Scientist: The surface this nanobody covers on Doc, the death on curing toxin from Alphaproteobacteria, runs from a methionine-rich helix and loop across hydrophobic strand residues to loops bearing arginines.

The target sequence is: MNKYSYRIRPQADADLDNHAQVIAGDNLEVALRLYDRAQETYEMLCEMPHMGVLHNSPKPELVAVRYLPIKDFLRYLVFYRITDRTIDIIRVLHSRMDRDGWL

The starting nanobody is: EVQLVESGGGLVQPGGSLTLSCAASGFDLRGLYVAWYRQAPGKKRELVAGINPDDITDYMDSVKGRFTISRDNAKNSVYLQMNSLRAEDTAVYYCATLVQVPVGGRYDDFAYLWGQGTLVTVSS

Predicted complex (target, then binder):
Amino acid sequence: MNKYSYRIRPQADADLDNHAQVIAGDNLEVALRLYDRAQETYEMLCEMPHMGVLHNSPKPELVAVRYLPIKDFLRYLVFYRITDRTIDIIRVLHSRMDRDGWL
Amino acid sequence: EVQLVESGGGLVQPGGSLTLSCAASGFDLRGLYVAWYRQAPGKKRELVAGINPDDITDYMDSVKGRFTISRDNAKNSVYLQMNSLRAEDTAVYYCATLVQVPVGGRYDDFAYLWGQGTLVTVSS
Repeated sequence: MNKYSYRIRPQADADLDNHAQVIAGDNLEVALRLYDRAQETYEMLCEMPHMGVLHNSPKPELVAVRYLPIKDFLRYLVFYRITDRTIDIIRVLHSRMDRDGWL
Repeated sequence: EVQLVESGGGLVQPGGSLTLSCAASGFDLRGLYVAWYRQAPGKKRELVAGINPDDITDYMDSVKGRFTISRDNAKNSVYLQMNSLRAEDTAVYYCATLVQVPVGGRYDDFAYLWGQGTLVTVSS
């Protein structure tokens, strides 16, 4: 009832797949764990939607975008926006990527 | 030298109240998301409450209406006011923040900073 739901944009799914592929080159089990921790992070955001840090950008299309790392994978950042009662998962970017260039 | 220190735990009867404190030293809590977690014996650590830099607060369902998180930037501290305590609230309570650690270039890494915990026991 008071819980939010989440929705994953296709690009965010592709992001996660790409990251998992890179990790699987070293360790398949760790790559599979990335997916589990991402889902746990999305579910946690539905319980605590404002946990993420506001993304500071002059671009108007990025207003109210927030981000936080995936549980246990602190270099992988989930970018999201709260719309109505939905957590809109926009991108999953590595912390060393140009955030504004990829959003 | 950077640390979070929790205090205020103790033994309390059901229905009672406690105020937990989380004091930061070596860095400024202003502008950071701060959360309280708890861990009961034999259970996973669970997120209890959080407060973001804009003082927007979030709570787990089982504590809503009973617990209140607040920030005092002048004391570089965050508080958890716990009212109407129940036996199920018995746990070690931790405060935590997610800090951005600069790693050369234009992107930051994240690191968790945890306190050492303070024990809350709710028993008749």

Numbering is sequential along each chain, not by an antibody scheme. Does I56H with D58Q improve affinity?

Colleague: Every structure and outcome here is a computed prediction, untested by experiment. No, predicted affinity drops, so the start remains the working design. In CDR2, Ile56 rests against target His50, while the binder's Asp58 touches target Met48 and hydrogen-bonds to the His50 backbone. The mutant cannot be placed reliably, so its contacts are unknown.

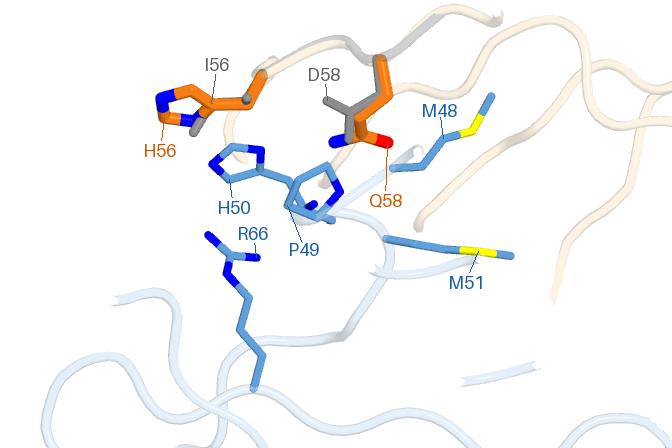
D58Q and I56H on the earlier pose near target Met48, His50 and Arg66, with old side chains gray, new ones orange and target residues blue. Here and below, any dashes link polar atoms that lie close in one sampled model; some don't hold up in repeat predictions, and the text doesn't count them.

Scientist: I only have budget for mutants that improve binding. Does A111L qualify?

Colleague: It qualifies; predicted binding goes up, and we keep it. Ala111 in CDR3 grazes target Leu74, and the leucine has no steady partner on the target, so contacts don't explain the gain.

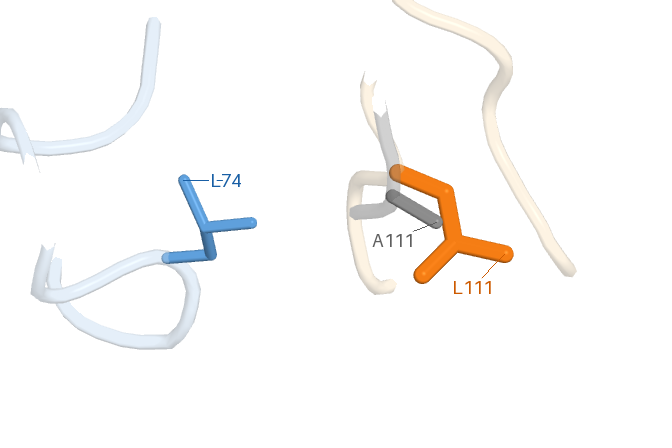
A111L beside target Leu74.

Scientist: Would Y33R, N52D and D58Y together make it bind any differently?

Colleague: Yes, far more weakly in the prediction. Beforehand, binder Tyr33 lies against target His50 and Met51, binder Asn52 brushes target His50 and Arg66, and binder Asp58 hydrogen-bonds to that histidine. No dependable pose emerges afterward, and I can't single out one change.

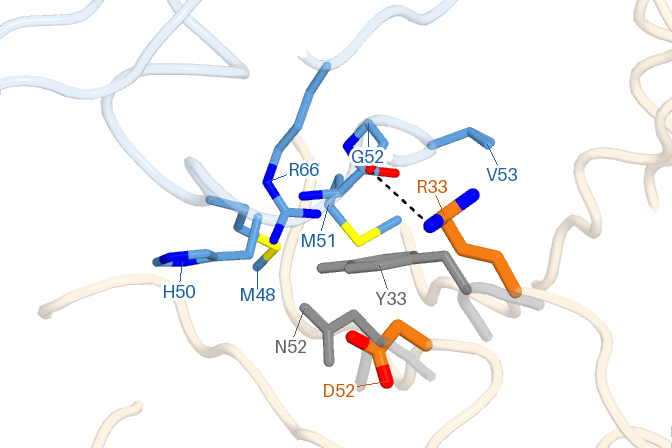
Y33R and N52D near target His50, Met51 and Arg66.

Scientist: Does I56Q with Y107H help or hurt?

Colleague: It's predicted to help, and both carry forward. Binder Gln56 keeps the contact with target His50, and its amide adds a hydrogen bond to target Arg66. Binder His107 gives up the tyrosine's packing against target His55, Leu77 and Phe79. The pose shifts, and binder Tyr112 leaves target Leu74. The new bond may outweigh those losses.

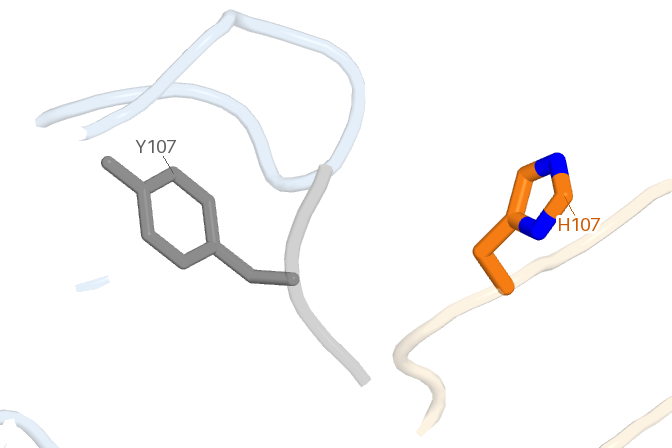
Y107H with the old binder laid onto the new pose and no target residue close enough to draw.

Scientist: Do Q56H, D58Y and L98T together improve or worsen binding?

Colleague: They greatly worsen predicted binding. They replace binder side chains that hydrogen-bond to target Arg66 and His50 and pack against target Pro69. Without a trustworthy pose for the mutant, I can't say which matters most.

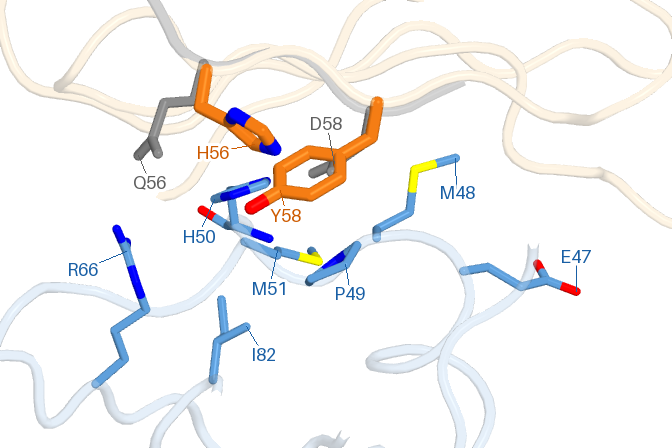
D58Y and Q56H on the earlier pose near target Met48, Pro49, His50 and Arg66.

Scientist: Which binds more tightly, the working design or a mutant with T57N, L98Y and R106H?

Colleague: The working design, as modelled. Binder Tyr98 trades the leucine's contact with target Pro69 for packing and a backbone hydrogen bond at target Met51. Binder position 57 loses a faint contact with target His50, R106H removes a positive charge near target Arg75, and binder His107 gains a hydrogen bond to the backbone of target Ser95. Much of that sounds favorable, so the drop has no clear explanation.

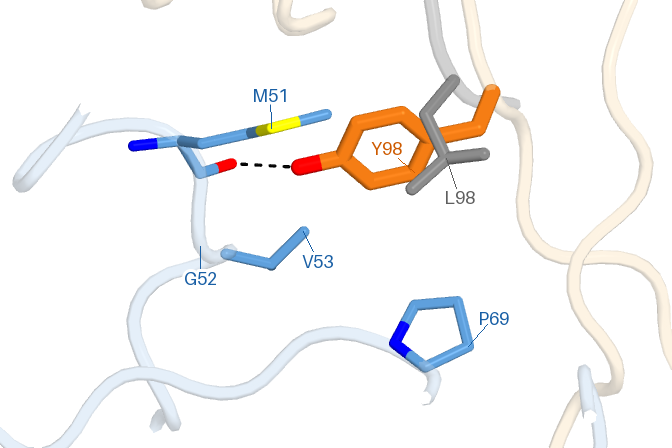
L98Y near target Met51, Val53 and Pro69.

Scientist: Could you tell me whether Q56N alone improves affinity?

Colleague: No, computed affinity drops sharply. Binder Asn56 still touches target His50 but loses the hydrogen bond to target Arg66. Asparagine carries the same amide on a shorter arm, which probably falls short here.

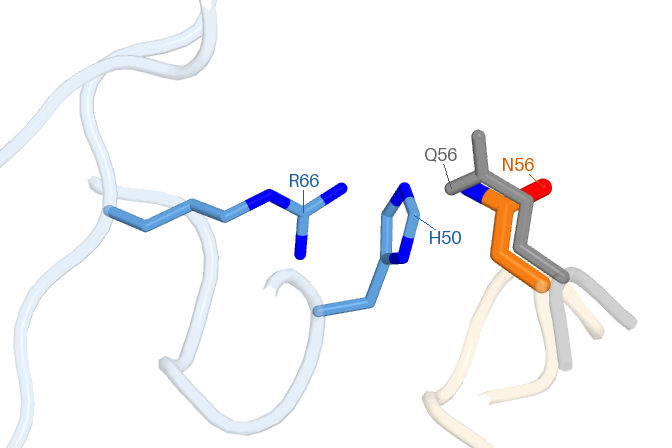
Q56N beside target His50 and Arg66.

Scientist: Does H107Y earn a place in my budget?

Colleague: It does; predicted binding rises, so tyrosine returns to the working design. Where histidine has no stable contact, the larger ring meets target His55, Tyr67, Leu77, Phe79, Ser95 and Leu103, plausibly burying hydrophobic surface. Binder Arg106 also gains a hydrogen bond to the backbone of target Leu103, and binder Asp109 a salt bridge to target Arg96. This points to I56Q as the useful half of the earlier pair.

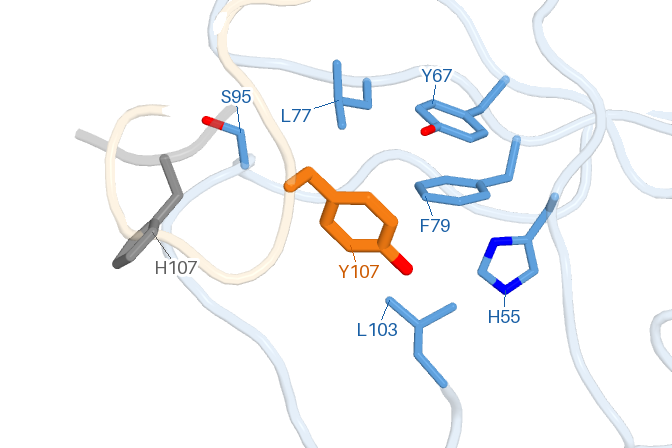
H107Y with the old binder laid onto the new pose, among target His55, Tyr67, Leu77 and Phe79.

Scientist: With that tyrosine back, would Q56N make any difference?

Colleague: Yes, much weaker binding is expected. Binder Gln56 now hydrogen-bonds to target His50, whereas asparagine only packs there, again suggesting insufficient reach. Binder Tyr107 also loses target His55 and Tyr67, and binder Arg106 its backbone bond.

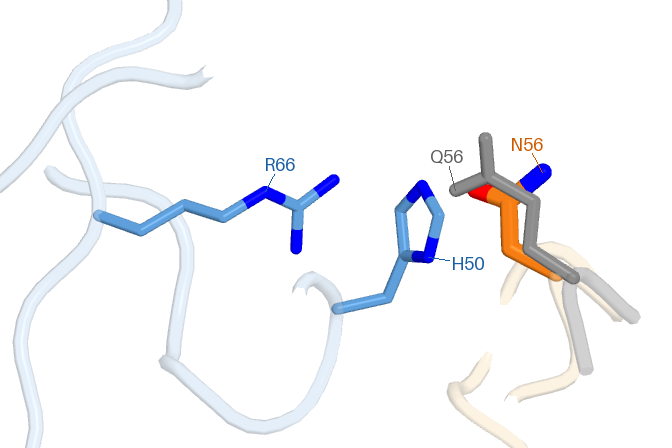
Q56N with target His50 and Arg66.

Scientist: Does pairing Q56N with F110W help or hurt?

Colleague: It hurts predicted binding badly. Binder Phe110 nestles among target Val53, Tyr67, Pro69 and Leu77; the bulkier tryptophan retains only Tyr67 and Pro69. Hydrogen bonds from binder positions 56, 100 and 106 disappear too. Since Q56N alone is so costly, the tryptophan's share is uncertain.

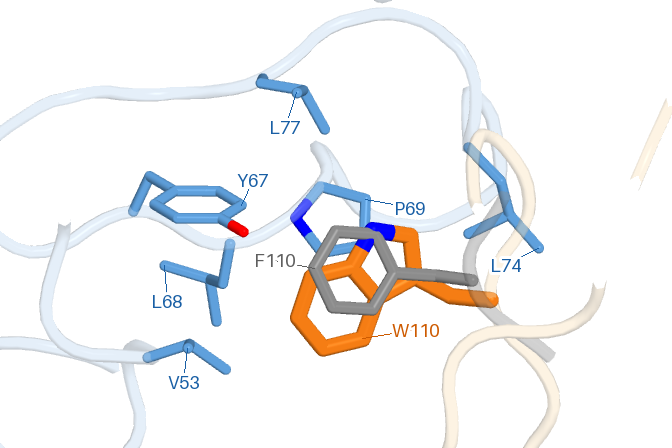
F110W among target Val53, Tyr67, Pro69 and Leu77.

Scientist: Do Y33F, G50I and Q56N improve or worsen binding?

Colleague: They worsen it greatly in the model. In a shifted pose, binder Phe33 leaves target His50 while touching target Met51, Leu68 and Pro69, and binder Ile50 reaches target Met48 and Met51, which glycine doesn't. Binder Asn52 gains hydrogen bonds to the target backbone, but binder positions 56 and 58 lose theirs to the His50 side chain. Added bulk may push CDR2 out of place.

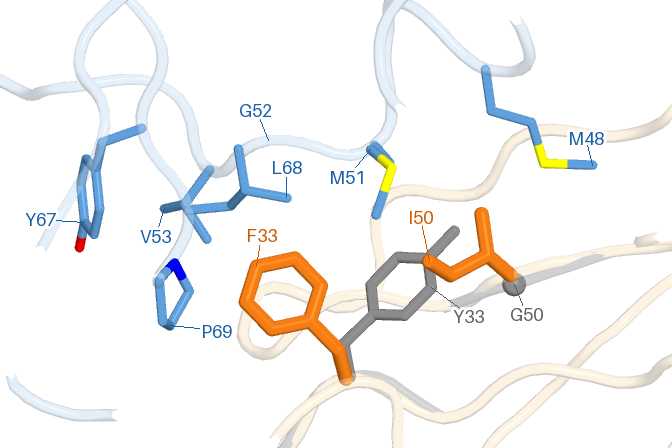
Y33F and G50I with the old binder laid onto the new pose, near target Met48, Met51 and Pro69.

Scientist: Compare D109Y with the working design: which binds more tightly?

Colleague: The working design, by a wide predicted margin. The salt bridge from binder Asp109 to target Arg96 vanishes, and the new tyrosine finds no lasting partner. Binder Tyr107 picks up target Arg96 but loses target His55 and Tyr67. This basic patch seems to prefer an acid.

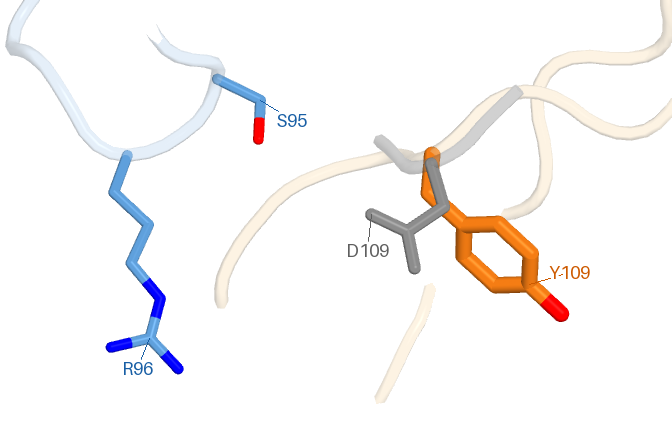
D109Y near target Ser95 and Arg96.

Scientist: Does combining Q56H, V103Y and R106N improve affinity?

Colleague: No, predicted affinity falls steeply. In the working design, binder Gln56 bonds to target His50, binder Val103 leans on target Arg96, and binder Arg106 forms a salt bridge with target Asp98. The mutant's placement is too uncertain to show what replaces them.

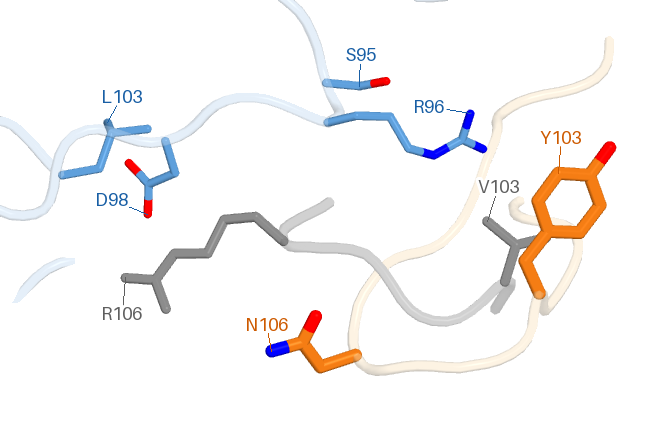
R106N and V103Y on the earlier pose near target Arg96, Asp98 and Leu103.

Scientist: Does F110I with Y112W qualify for the budget?

Colleague: It doesn't; computed binding goes far down. Binder Phe110 covers the patch around target Tyr67 and Pro69, and binder Tyr112 touches target Leu74. Isoleucine may underfill that patch, but no reliable pose supports this, and either change could be responsible.

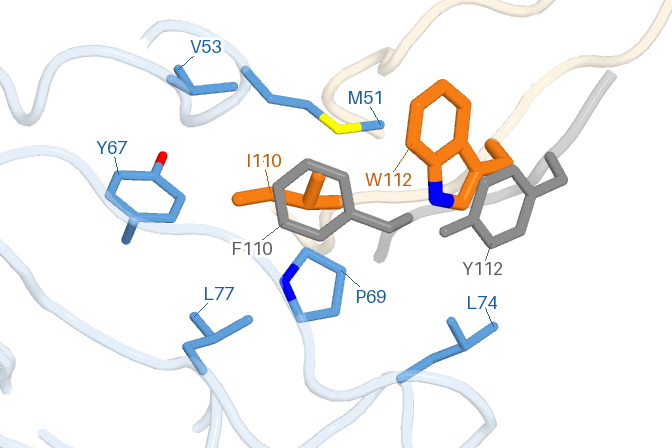
F110I and Y112W near target Tyr67, Pro69, Leu74 and Leu77.

Scientist: Would N52D, Q56N and D109E together alter binding?

Colleague: Yes, it's predicted to be stronger, and all three join the working design. Binder Asp52 still contacts target His50 and adds a salt bridge to target Arg66, perhaps offsetting the hydrogen bond lost through Q56N. The binder's longer Glu109 pairs with target Arg75 instead of Arg96. Binder Tyr107 exchanges target His55 and Tyr67 for Arg96, and binder Arg106 loses its backbone bond. No single change can take the credit.

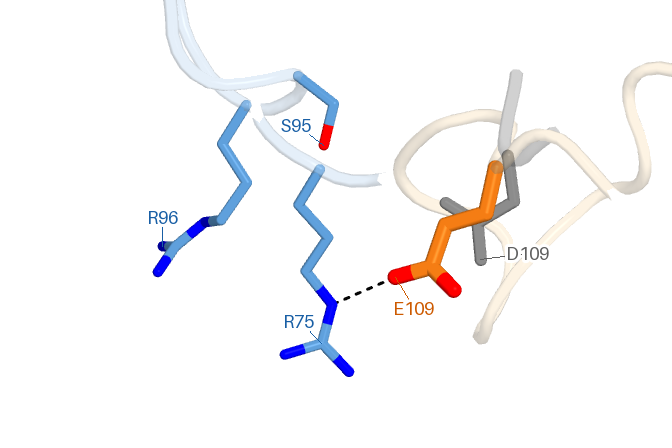
D109E near target Arg75, Ser95 and Arg96.

Scientist: Do D52N, R106G and E109D help or hurt?

Colleague: They hurt a great deal, by prediction. Binder Asp109 keeps the bridge to target Arg75, and binder position 106 only skims the target either way. Neutral Asn52 in the binder, however, loses the bridge to target Arg66. That is a plausible cause, although glycine could also loosen CDR3.

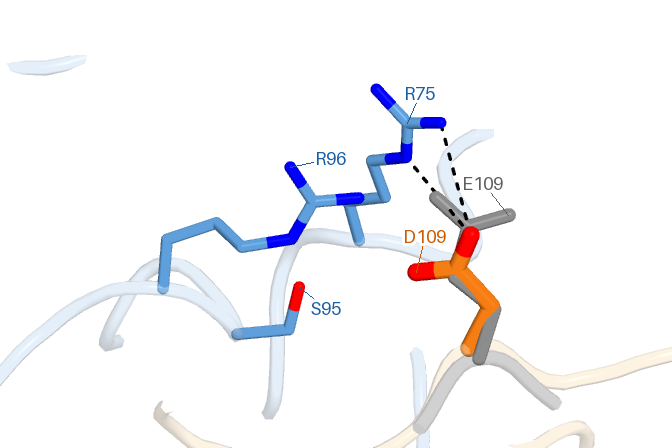
E109D near target Arg75, Ser95 and Arg96.

Scientist: Do D52Q, D58E and Y107F improve or worsen binding?

Colleague: They sharply worsen modelled binding. The pose moves, and binder Gln52 offers target Arg66 a hydrogen bond in place of a salt bridge. Binder Glu58 still bonds to target His50 but loses the aspartate's backbone bond and packing. Binder Phe107 stays on target Arg96 and swaps target Ser95 for Arg75. Both charge and length may matter in CDR2.

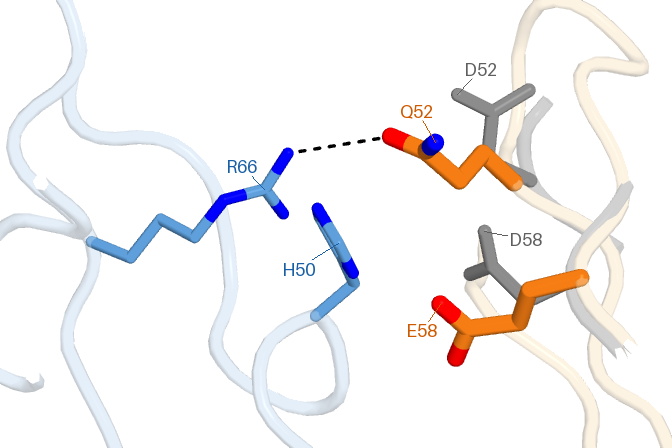
D58E and D52Q with the old binder laid onto the new pose, beside target His50 and Arg66.

Scientist: Which design comes out best overall?

Colleague: The one carrying N52D, I56N, D109E and A111L relative to the start. It is predicted to bind far better than the start, with moderate confidence in its interface.

Its sequence is: EVQLVESGGGLVQPGGSLTLSCAASGFDLRGLYVAWYRQAPGKKRELVAGIDPDDNTDYMDSVKGRFTISRDNAKNSVYLQMNSLRAEDTAVYYCATLVQVPVGGRYDEFLYLWGQGTLVTVSS

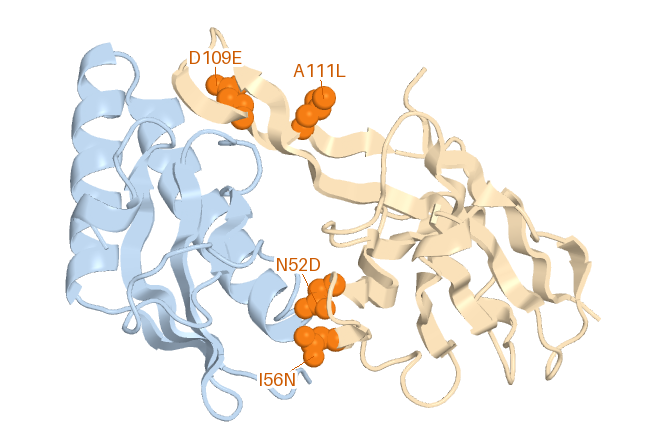
The final complex, with the target pale blue, the binder pale orange and side chains that differ from the start as orange spheres.

Scientist: So what does this target want from a binder?

Colleague: The predictions favor surrounding target His50 with binder Tyr33, Asp52, Asp58 and an amide at position 56, with Asp52 also pairing with target Arg66. Asparagine at 56 succeeds only alongside binder Asp52 and Glu109; without them, glutamine does much better.

On the hydrophobic surface, they favor binder Phe110 against target Val53, Tyr67, Pro69 and Leu77, supported by binder Leu98 and Gln100, while framework Leu47 covers target Met44 and Met48. Near target Arg75 and Arg96, they favor an acid at binder position 109 and tyrosine over histidine at 107.

They argue against trading that acid for tyrosine. Replacing binder Tyr33, Asp58, Leu98 or Phe110 also looks risky, though that evidence comes only from combined changes.